Student: How does a binder grip a patch where greasy side chains lie among exposed aspartates and open backbone carbonyls? The target is a rhodanese-like domain-containing protein from Hyunsoonleella, and the binder is a helical minibinder of 92 residues.

Target sequence: MMKQLSFLGIFMLVSITSGCQMNSGNSEVLKPSVFKDSISKENIQLVDVRKPKEFKEFHIPGAININYFSDYFLDSLMVLDPECSVFIYCRSGKRSSKSVEQFEKAGFEKIYQLEGGLLEWKSNAFPTVSE

Starting binder: SERERIHRFIEETRARVMELARRRGYDEEYVREVLADFRRRAEEIFELILEYARVTGRSPEELSEKTFAVMERVLRDTLEAAGLLELFLELD

Modelled complex:
């Protein structure tokens, strides 16, 4: 419980993830075409943080639904692998942006968001599926 | 099936916690209510694990170790939020 503070040296090591040109410990917002290409790769996790009814109506192929407003949201993130990249989206980007802090608490460091959410995704005529 | 195994594990875990709570003199009705909440949370998260298995092309059996680890954390978090962390720490 009291073991977490190997202090300044470790903080510095955390900030040397030089392969990424991102802000320290936050997410990156990707344009829809970049997001689409990225989720076609292996070992990614695609998460729709909208409500279940919204997800059933239509969602991006390969997504799992973890409702941001669930009382169990943080526990539900344990289903995912924090060592792998996670790609998150909602309808407009607002819920996904707010959820970043919870993904960070769950240990995720490679967090990517869909710019403009599903609204922008659909405006690009990118594919969706229904339940 | 894995679903049957997990449901049985959940019920056996609830029984073990309840037995320990009785031995230690806890309020049984309160503990029973907390364990009902644990079951509800565990069942919902198990459905997410099944969906994760499906989208990643894995069988539920391949995720068994993760499933039990997640179930243990759900139990701990549920008991801790209810002020019953000591029951979790004594559970063997």
């Amino acid at each position: 419980m009291m073991k977490q503070l190997s202090f300044l040296g470790i903080f510095m090591l955390v900030s040397i993830t030089s392969g990424c040109q991102m802000n320290s410990g936050n997410s990156e917002v990707l344009k829809p075409s970049v997001f689409k290409d990225s989720i076609s790769k292996e070992n990614i996790q695609l998460v729709d943080v909208r409500k279940p009814k919204e997800f059933k109506e239509f969602h991006i192929p390969g997504a799992i639904n973890i409702n941001y407003f669930s009382d169990y949201f943080l526990d539900s993130l344990m289903v995912l692998d924090p060592e792998c990249s996670v790609f998150i989206y909602c309808r407009s980007g607002k819920r996904s942006s707010k959820s970043v802090e919870q993904f960070e608490k769950a240990g995720f460091e490679k967090i990517y968001q869909l710019e403009g959410g599903l609204l922008e995704w659909k405006s690009n005529a990118f594919p969706t599926v229904s339940e | 099936s894995e679903r049957e195994r997990i449901h049985r594990f959940i019920e056996e875990t609830r029984a073990r916690v309840m037995e320990l709570a009785r031995r230690r003199g806890y309020d049984e009705e309160y503990v029973r209510e907390v364990l009902a909440d644990f079951r509800r949370r565990a069942e919902e998260i198990f459905e997410l694990i099944l969906e994760y298995a499906r989208v990643t092309g894995r069988s539920p059996e391949e995720l068994s170790e993760k499933t039990f680890a997640v179930m243990e954390r759900v139990l701990r978090d549920t008991l801790e939020a209810a002020g019953l962390l000591e029951l979790f720490l004594e559970l063997d």

Tutor: It has to cover the nonpolar surface without stranding polar groups. The target offers Ile64 and Ile66 on a strand, Tyr72 in a loop, and Met78 and Val79 on a helix, with Asp71, Asp75 and Asp81 nearby. The binder meets them with its second and third helices. Every structure and outcome here is a computed prediction, untested by experiment. Each mutant is compared with the template, the best design so far.

Student: What does R41K/S59T do to the starting binder?

Tutor: It ranks better and becomes the template. In helix 2, Lys41 still lies against the target's Tyr72 but gives up the arginine's salt bridge to Asp75. Meanwhile the binder's Arg40 pairs with Asp71, and its Glu44 hydrogen-bonds to Tyr72. These new links may outweigh the loss, though Thr59, in a loop with no lasting target contact, could contribute indirectly.

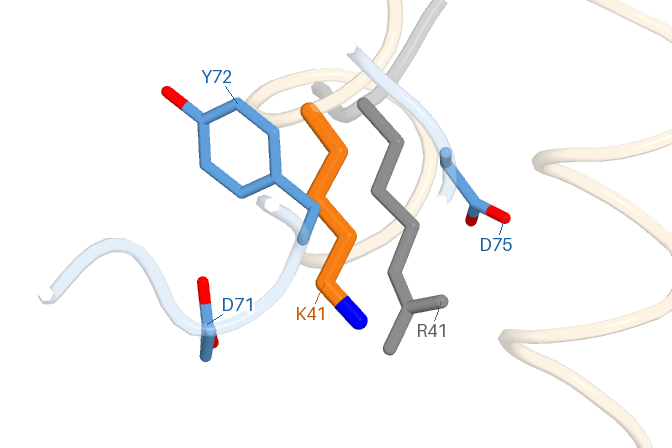
R41K beside the target's Asp71, Tyr72 and Asp75, with the old side chain gray, the new one orange and target residues blue. Each close-up shows one of several predicted models, with close polar atoms joined by dashes; the discussion ignores those that don't recur across predictions.

Student: And E44K/K66N?

Tutor: That is a far poorer predicted binder, with no reliable placement on the target. In the template, Glu44 bonds to Tyr72, while Lys66 in helix 3 donates hydrogen bonds to the backbone of the target's Val79 and Leu80. Lysine cannot accept a hydrogen bond as glutamate does, and asparagine is probably too short to reach that backbone. Either loss could matter.

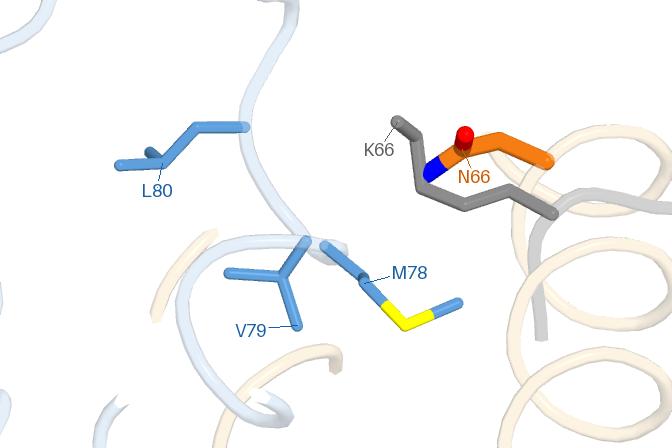
K66N near the target's Met78, Val79 and Leu80.

Student: What about two valines, L48V/K66V?

Tutor: The pair is expected to hurt badly. Val48, in helix 2, still touches the target's Ile66 and also meets Val79, but Val66 makes no lasting contact and has no side-chain donor for the backbone. The binder shifts, losing its links to Asp71 through Arg40 and to Tyr72 through the Glu44 hydrogen bond.

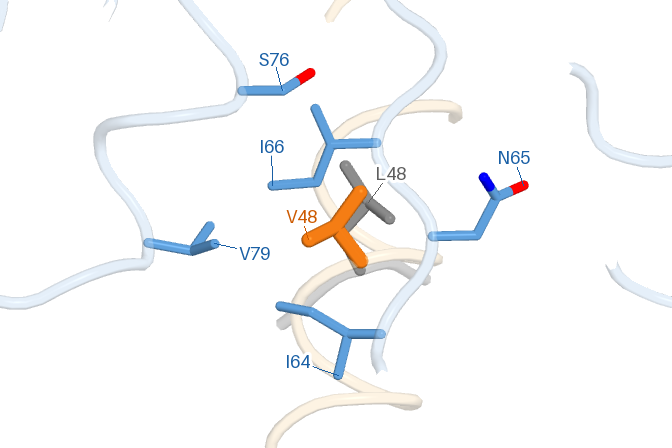
L48V among the target's Ile64, Ile66, Ser76 and Val79.

Student: How does R40S/K66Y fare?

Tutor: It ranks much worse. Tyr66 does hydrogen-bond to the target backbone, but at Met78 and Val79, and the binder sits differently. Ser40 touches Tyr72 and cannot keep the salt bridge to Asp71, while Glu44 switches its hydrogen bond from Tyr72 to the target's Ser70. Supplying a donor may not be enough if its geometry moves everything else.

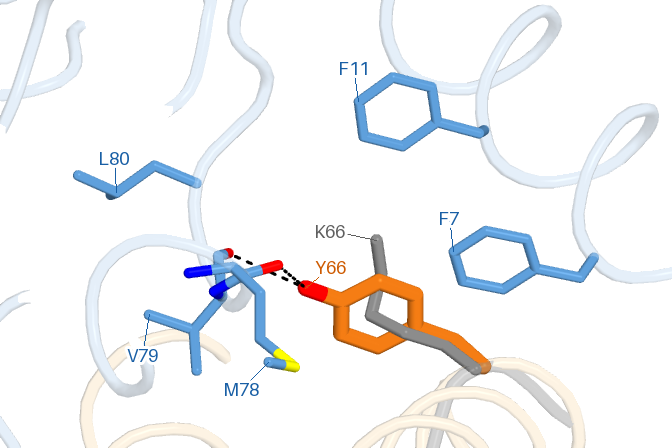
K66Y near the target's Met78, Val79 and Leu80, with the old binder laid onto the new pose.

Student: What happens with L48Q/K66E?

Tutor: It is computed to be strongly unfavorable, and no trustworthy pose emerges. Glutamine brings a polar amide where leucine covered the target's Ile66. Glutamate replaces a positive donor with a negative acceptor, a poor partner for backbone carbonyls. Both are plausible causes.

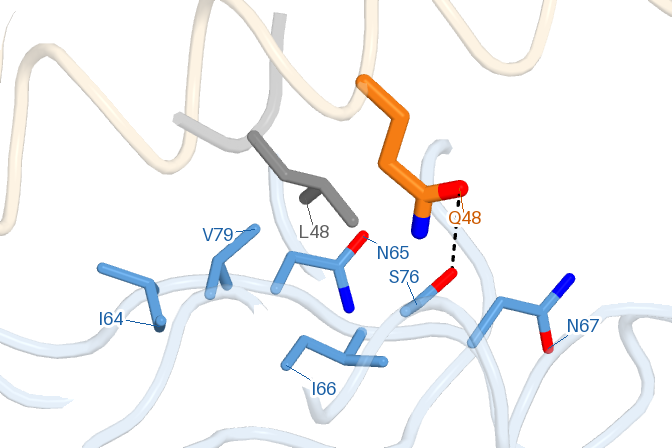
L48Q among the target's Ile64, Ile66, Ser76 and Val79.

Student: And I45E/V74F?

Tutor: This mutant is predicted to bind far more weakly. Ile45, in helix 2, rested on the target's Tyr72, Asp75 and Ser76. Glu45 keeps only Ser76, now with a hydrogen bond, and the bonds from Arg40 and Glu44 disappear. Phe74, in helix 3, touches Asp75 as valine did. A carboxylate probably suits this acidic neighborhood poorly, though the added ring may share the blame.

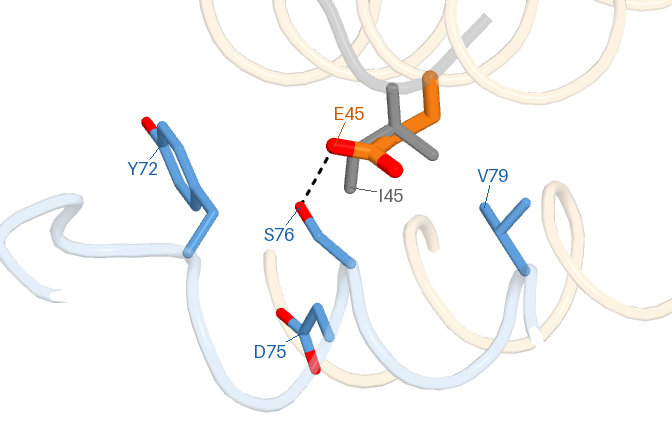
I45E beside the target's Tyr72, Asp75, Ser76 and Val79.

Student: What does E44R/V70L give?

Tutor: A much poorer predicted binder. Arg44 lies against the target's Tyr72 without the hydrogen bond, and Ile45 loses that ring. Arg40 also parts from Asp71. In helix 3, Leu70 touches Met78 just as valine did, so the visible damage centers on Tyr72, which may prefer an acceptor opposite it.

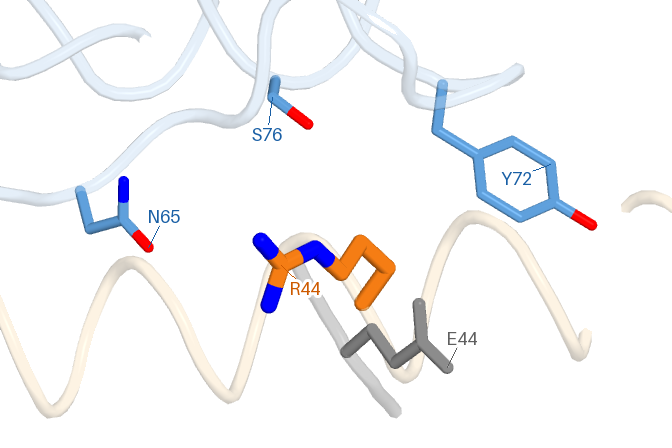
E44R near the target's Asn65, Tyr72 and Ser76.

Student: How about L48D/V55L?

Tutor: It ranks far worse, with no dependable docking. Val55, further along helix 2, covered the target's Ile64, and leucine is at least still nonpolar. Aspartate at 48 is the likelier problem, since burying a charge against Ile66 would cost it its water without offering a partner.

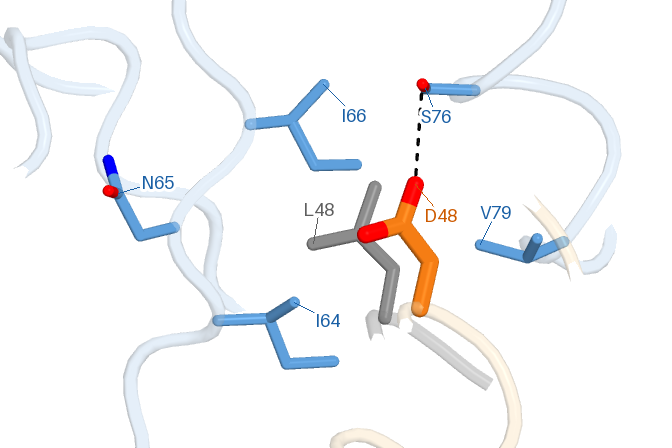
L48D among the target's Ile64, Ile66, Ser76 and Val79.

Student: And R40K/A69Q?

Tutor: That is expected to hurt a great deal. Lys40 keeps the charge but loses the salt bridge to the target's Asp71 and only grazes Tyr72. Gln69, in helix 3, gives up alanine's faint touch on Met78. Lys41 gains a bridge to Asp75, yet Glu44's hydrogen bond and Ile45's packing on Tyr72 both go, which may be the greater cost.

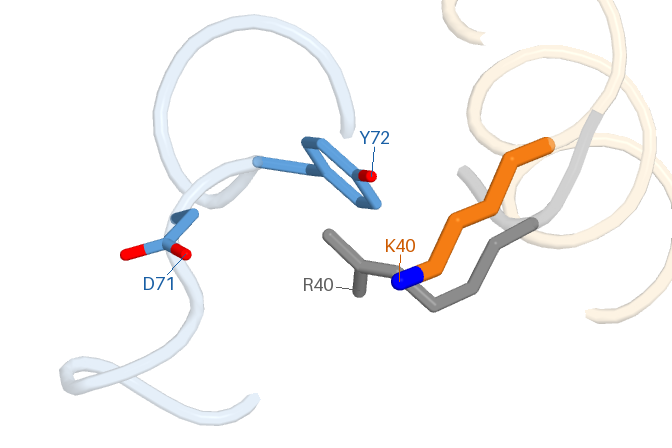
R40K beside the target's Asp71 and Tyr72.

Student: What does E44D/D77N do?

Tutor: It is computed to be favorable, and both mutations enter the template. The shorter Asp44 preserves the hydrogen bond and packing with the target's Tyr72. In helix 3, Asp77 sat close to the target's Asp75, one negative charge against another, whereas Asn77 hydrogen-bonds to it. Turning repulsion into a bond is an appealing explanation, although neither mutation appears alone.

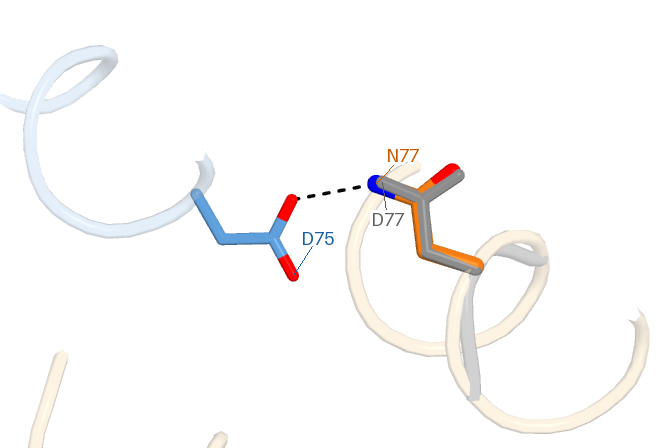
D77N beside the target's Asp75, with the old binder laid onto the new pose.

Student: What about F88L/D92S?

Tutor: It ranks about the same, so the template stays. Position 88 is in helix 4 and 92 ends the chain, and neither holds the target before or after. Elsewhere, Leu48 gains contact with the target's Ser76 and Asn77 packs less on Asp75, with no clear net effect.

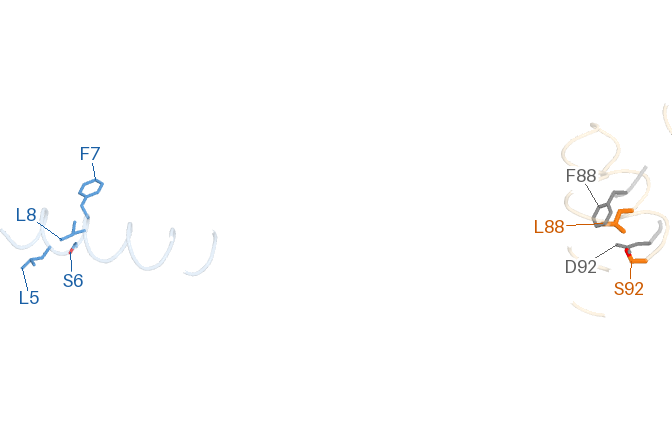
F88L and D92S, shown with the target's Leu5, Ser6, Phe7 and Leu8.

Student: And K41E/L48M?

Tutor: This one is predicted to bind more weakly. Glu41 still touches the target's Tyr72 but brings a like charge close to Asp75. Met48 keeps Val79 and trades Ile66 for Ser76. The binder shifts, and Arg40 loses Asp71. Both the repulsion and the lost cover on Ile66 could contribute.

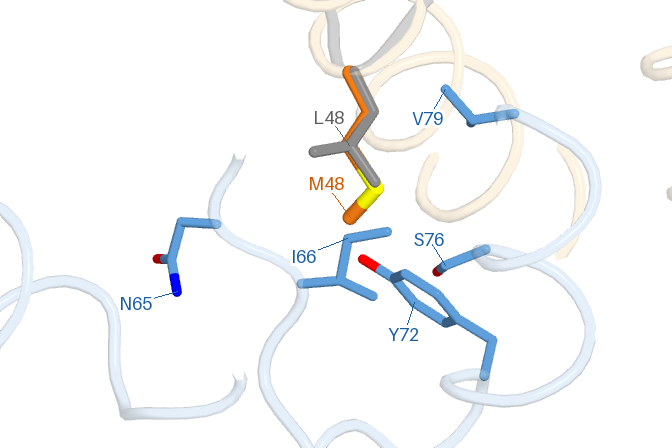
L48M among the target's Ile66, Tyr72, Ser76 and Val79.

Student: How does F68W/L89S compare?

Tutor: The predicted binding is essentially unchanged, and the template is kept. These positions, in helices 3 and 4, make no sustained target contact with either the old or the new side chains, which probably explains the tolerance.

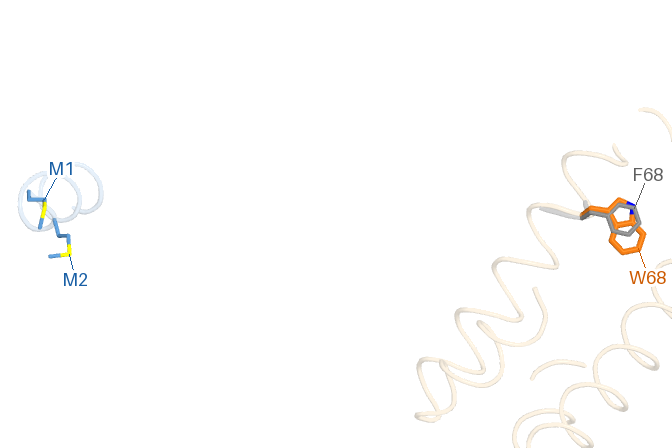
F68W, shown with the target's Met1 and Met2.

Student: What comes of K41R/Y52H?

Tutor: It ranks level with the template and is not adopted. Arg41 rests on the target's Tyr72 as lysine did. In helix 2, Tyr52 hydrogen-bonded to the target's Gln45 and covered Ile64, Val79 and Leu80. His52 keeps Ile64 and Leu80 and bonds to the Val79 backbone instead, while Lys66 gains a salt bridge to Asp81. A smaller polar ring seems able to do comparable work.

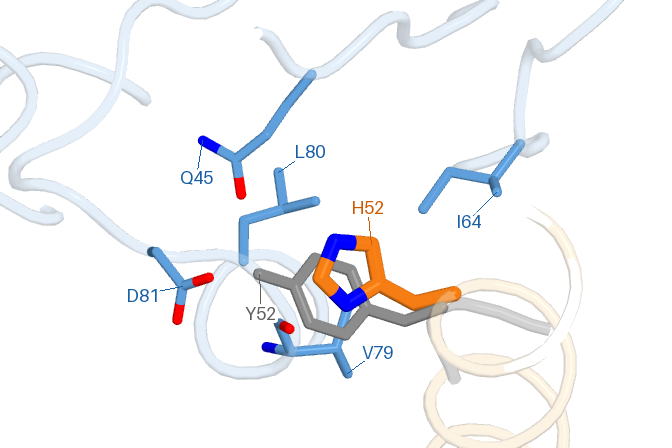
Y52H among the target's Gln45, Ile64, Val79, Leu80 and Asp81.

Student: And I49V/D92Q?

Tutor: That is a better predicted binder and becomes the template. Val49, in helix 2, still touches the target's Val79, and Gln92 has no stable target contact. The binder's Leu48 now reaches Ser76, its Val70 reaches Val79 and its Arg73 reaches Asp75. Trimming a methyl group may let the helices settle, though the mutations are not separated. Ile45 and Asn77 pack less on Asp75, and the Arg40 bridge to Asp71 is lost, so that bridge appears dispensable.

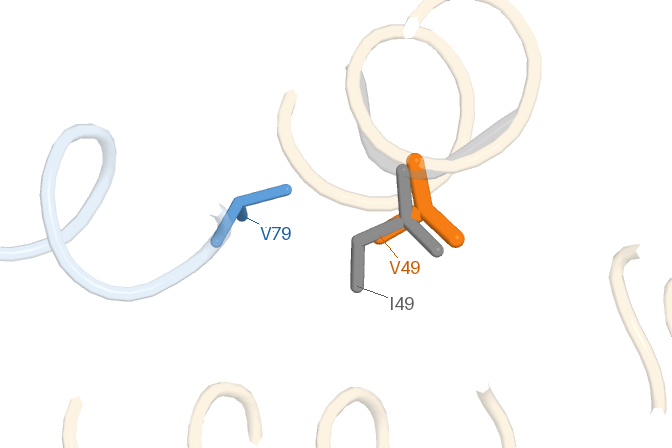
I49V beside the target's Val79.

Student: What does D44M/Y52W do?

Tutor: It is computed to be very unfavorable. Met44 touches the target's Tyr72 without a hydrogen bond. Trp52 keeps Val79 but loses Gln45 and Leu80. The binder moves, and Lys66 lets go of the Leu80 backbone. The indole may be too bulky here, and the missing acceptor at 44 may add to the damage.

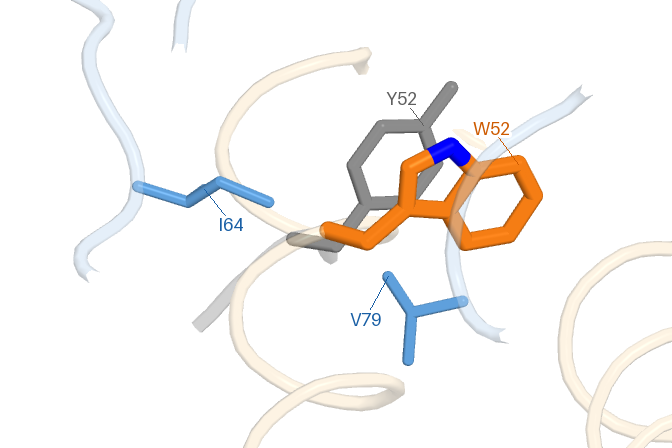
Y52W near the target's Ile64 and Val79, with the old binder laid onto the new pose.

Student: And K41W/E51L?

Tutor: The mutant ranks much worse. Trp41 lies on the target's Tyr72, and Leu51, in helix 2, on Ile64, the same partners as before. However, Asp44 loses Tyr72 entirely, and Val70 loses Val79. The large ring may displace Asp44, though Leu51 cannot be cleared.

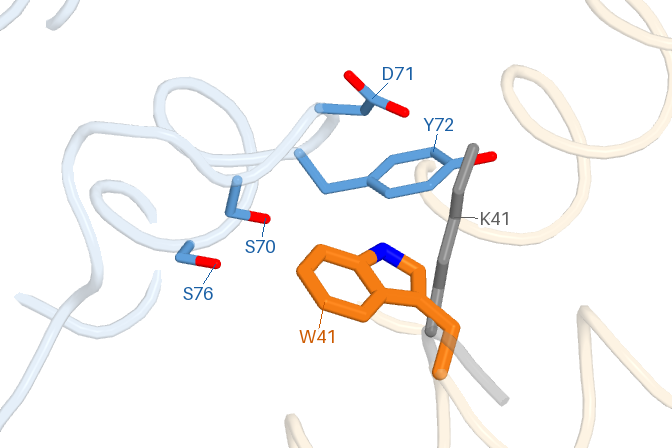
K41W near the target's Ser70, Asp71, Tyr72 and Ser76.

Student: Which design is best overall?

Tutor: The one carrying R41K/E44D/I49V/S59T/D77N/D92Q. It ranks far better than the start, and its predicted interface is confident.

Final binder: SERERIHRFIEETRARVMELARRRGYDEEYVREVLADFRRKAEDIFELVLEYARVTGRTPEELSEKTFAVMERVLRNTLEAAGLLELFLELQ

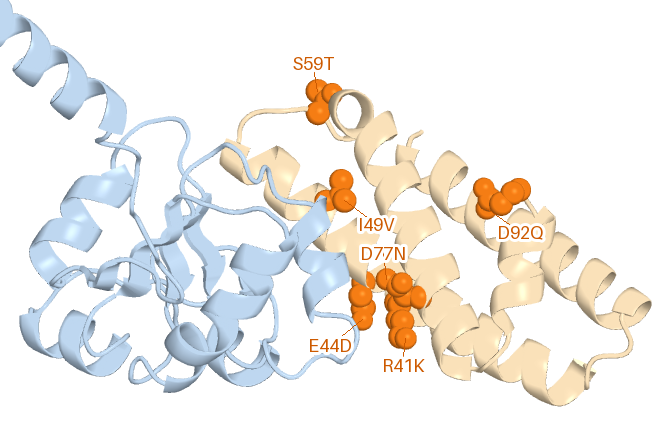
The final complex, with the target pale blue, the binder pale orange and side chains that differ from the start as orange spheres.

Student: So what does this target want from a binder?

Tutor: The predictions favor a nonpolar center held by well-placed hydrogen bonds, with the caution that every mutation came paired with another. The binder's Ile45, Leu48, Val49, Val55 and Val70 cover a surface running from the target's Ile64 and Ile66 to Tyr72, Ser76, Met78 and Val79. Leucine is favored at 48, and valine suffices at 49.

On one side, the target's Tyr72 suits a carboxylate at binder position 44, with lysine or arginine at 41. On the other, the backbone of Val79 and Leu80 suits lysine at 66, with tyrosine or histidine at 52. Opposite the target's Asp75, the best design offers a neutral amide at 77 and a salt bridge from Arg73.

The predictions argue against acids near Asp75, polar or charged groups at 48, tryptophan at 41 or 52, and replacing Lys66. They also argue against gaining a new contact at the cost of the hydrogen bond to Tyr72.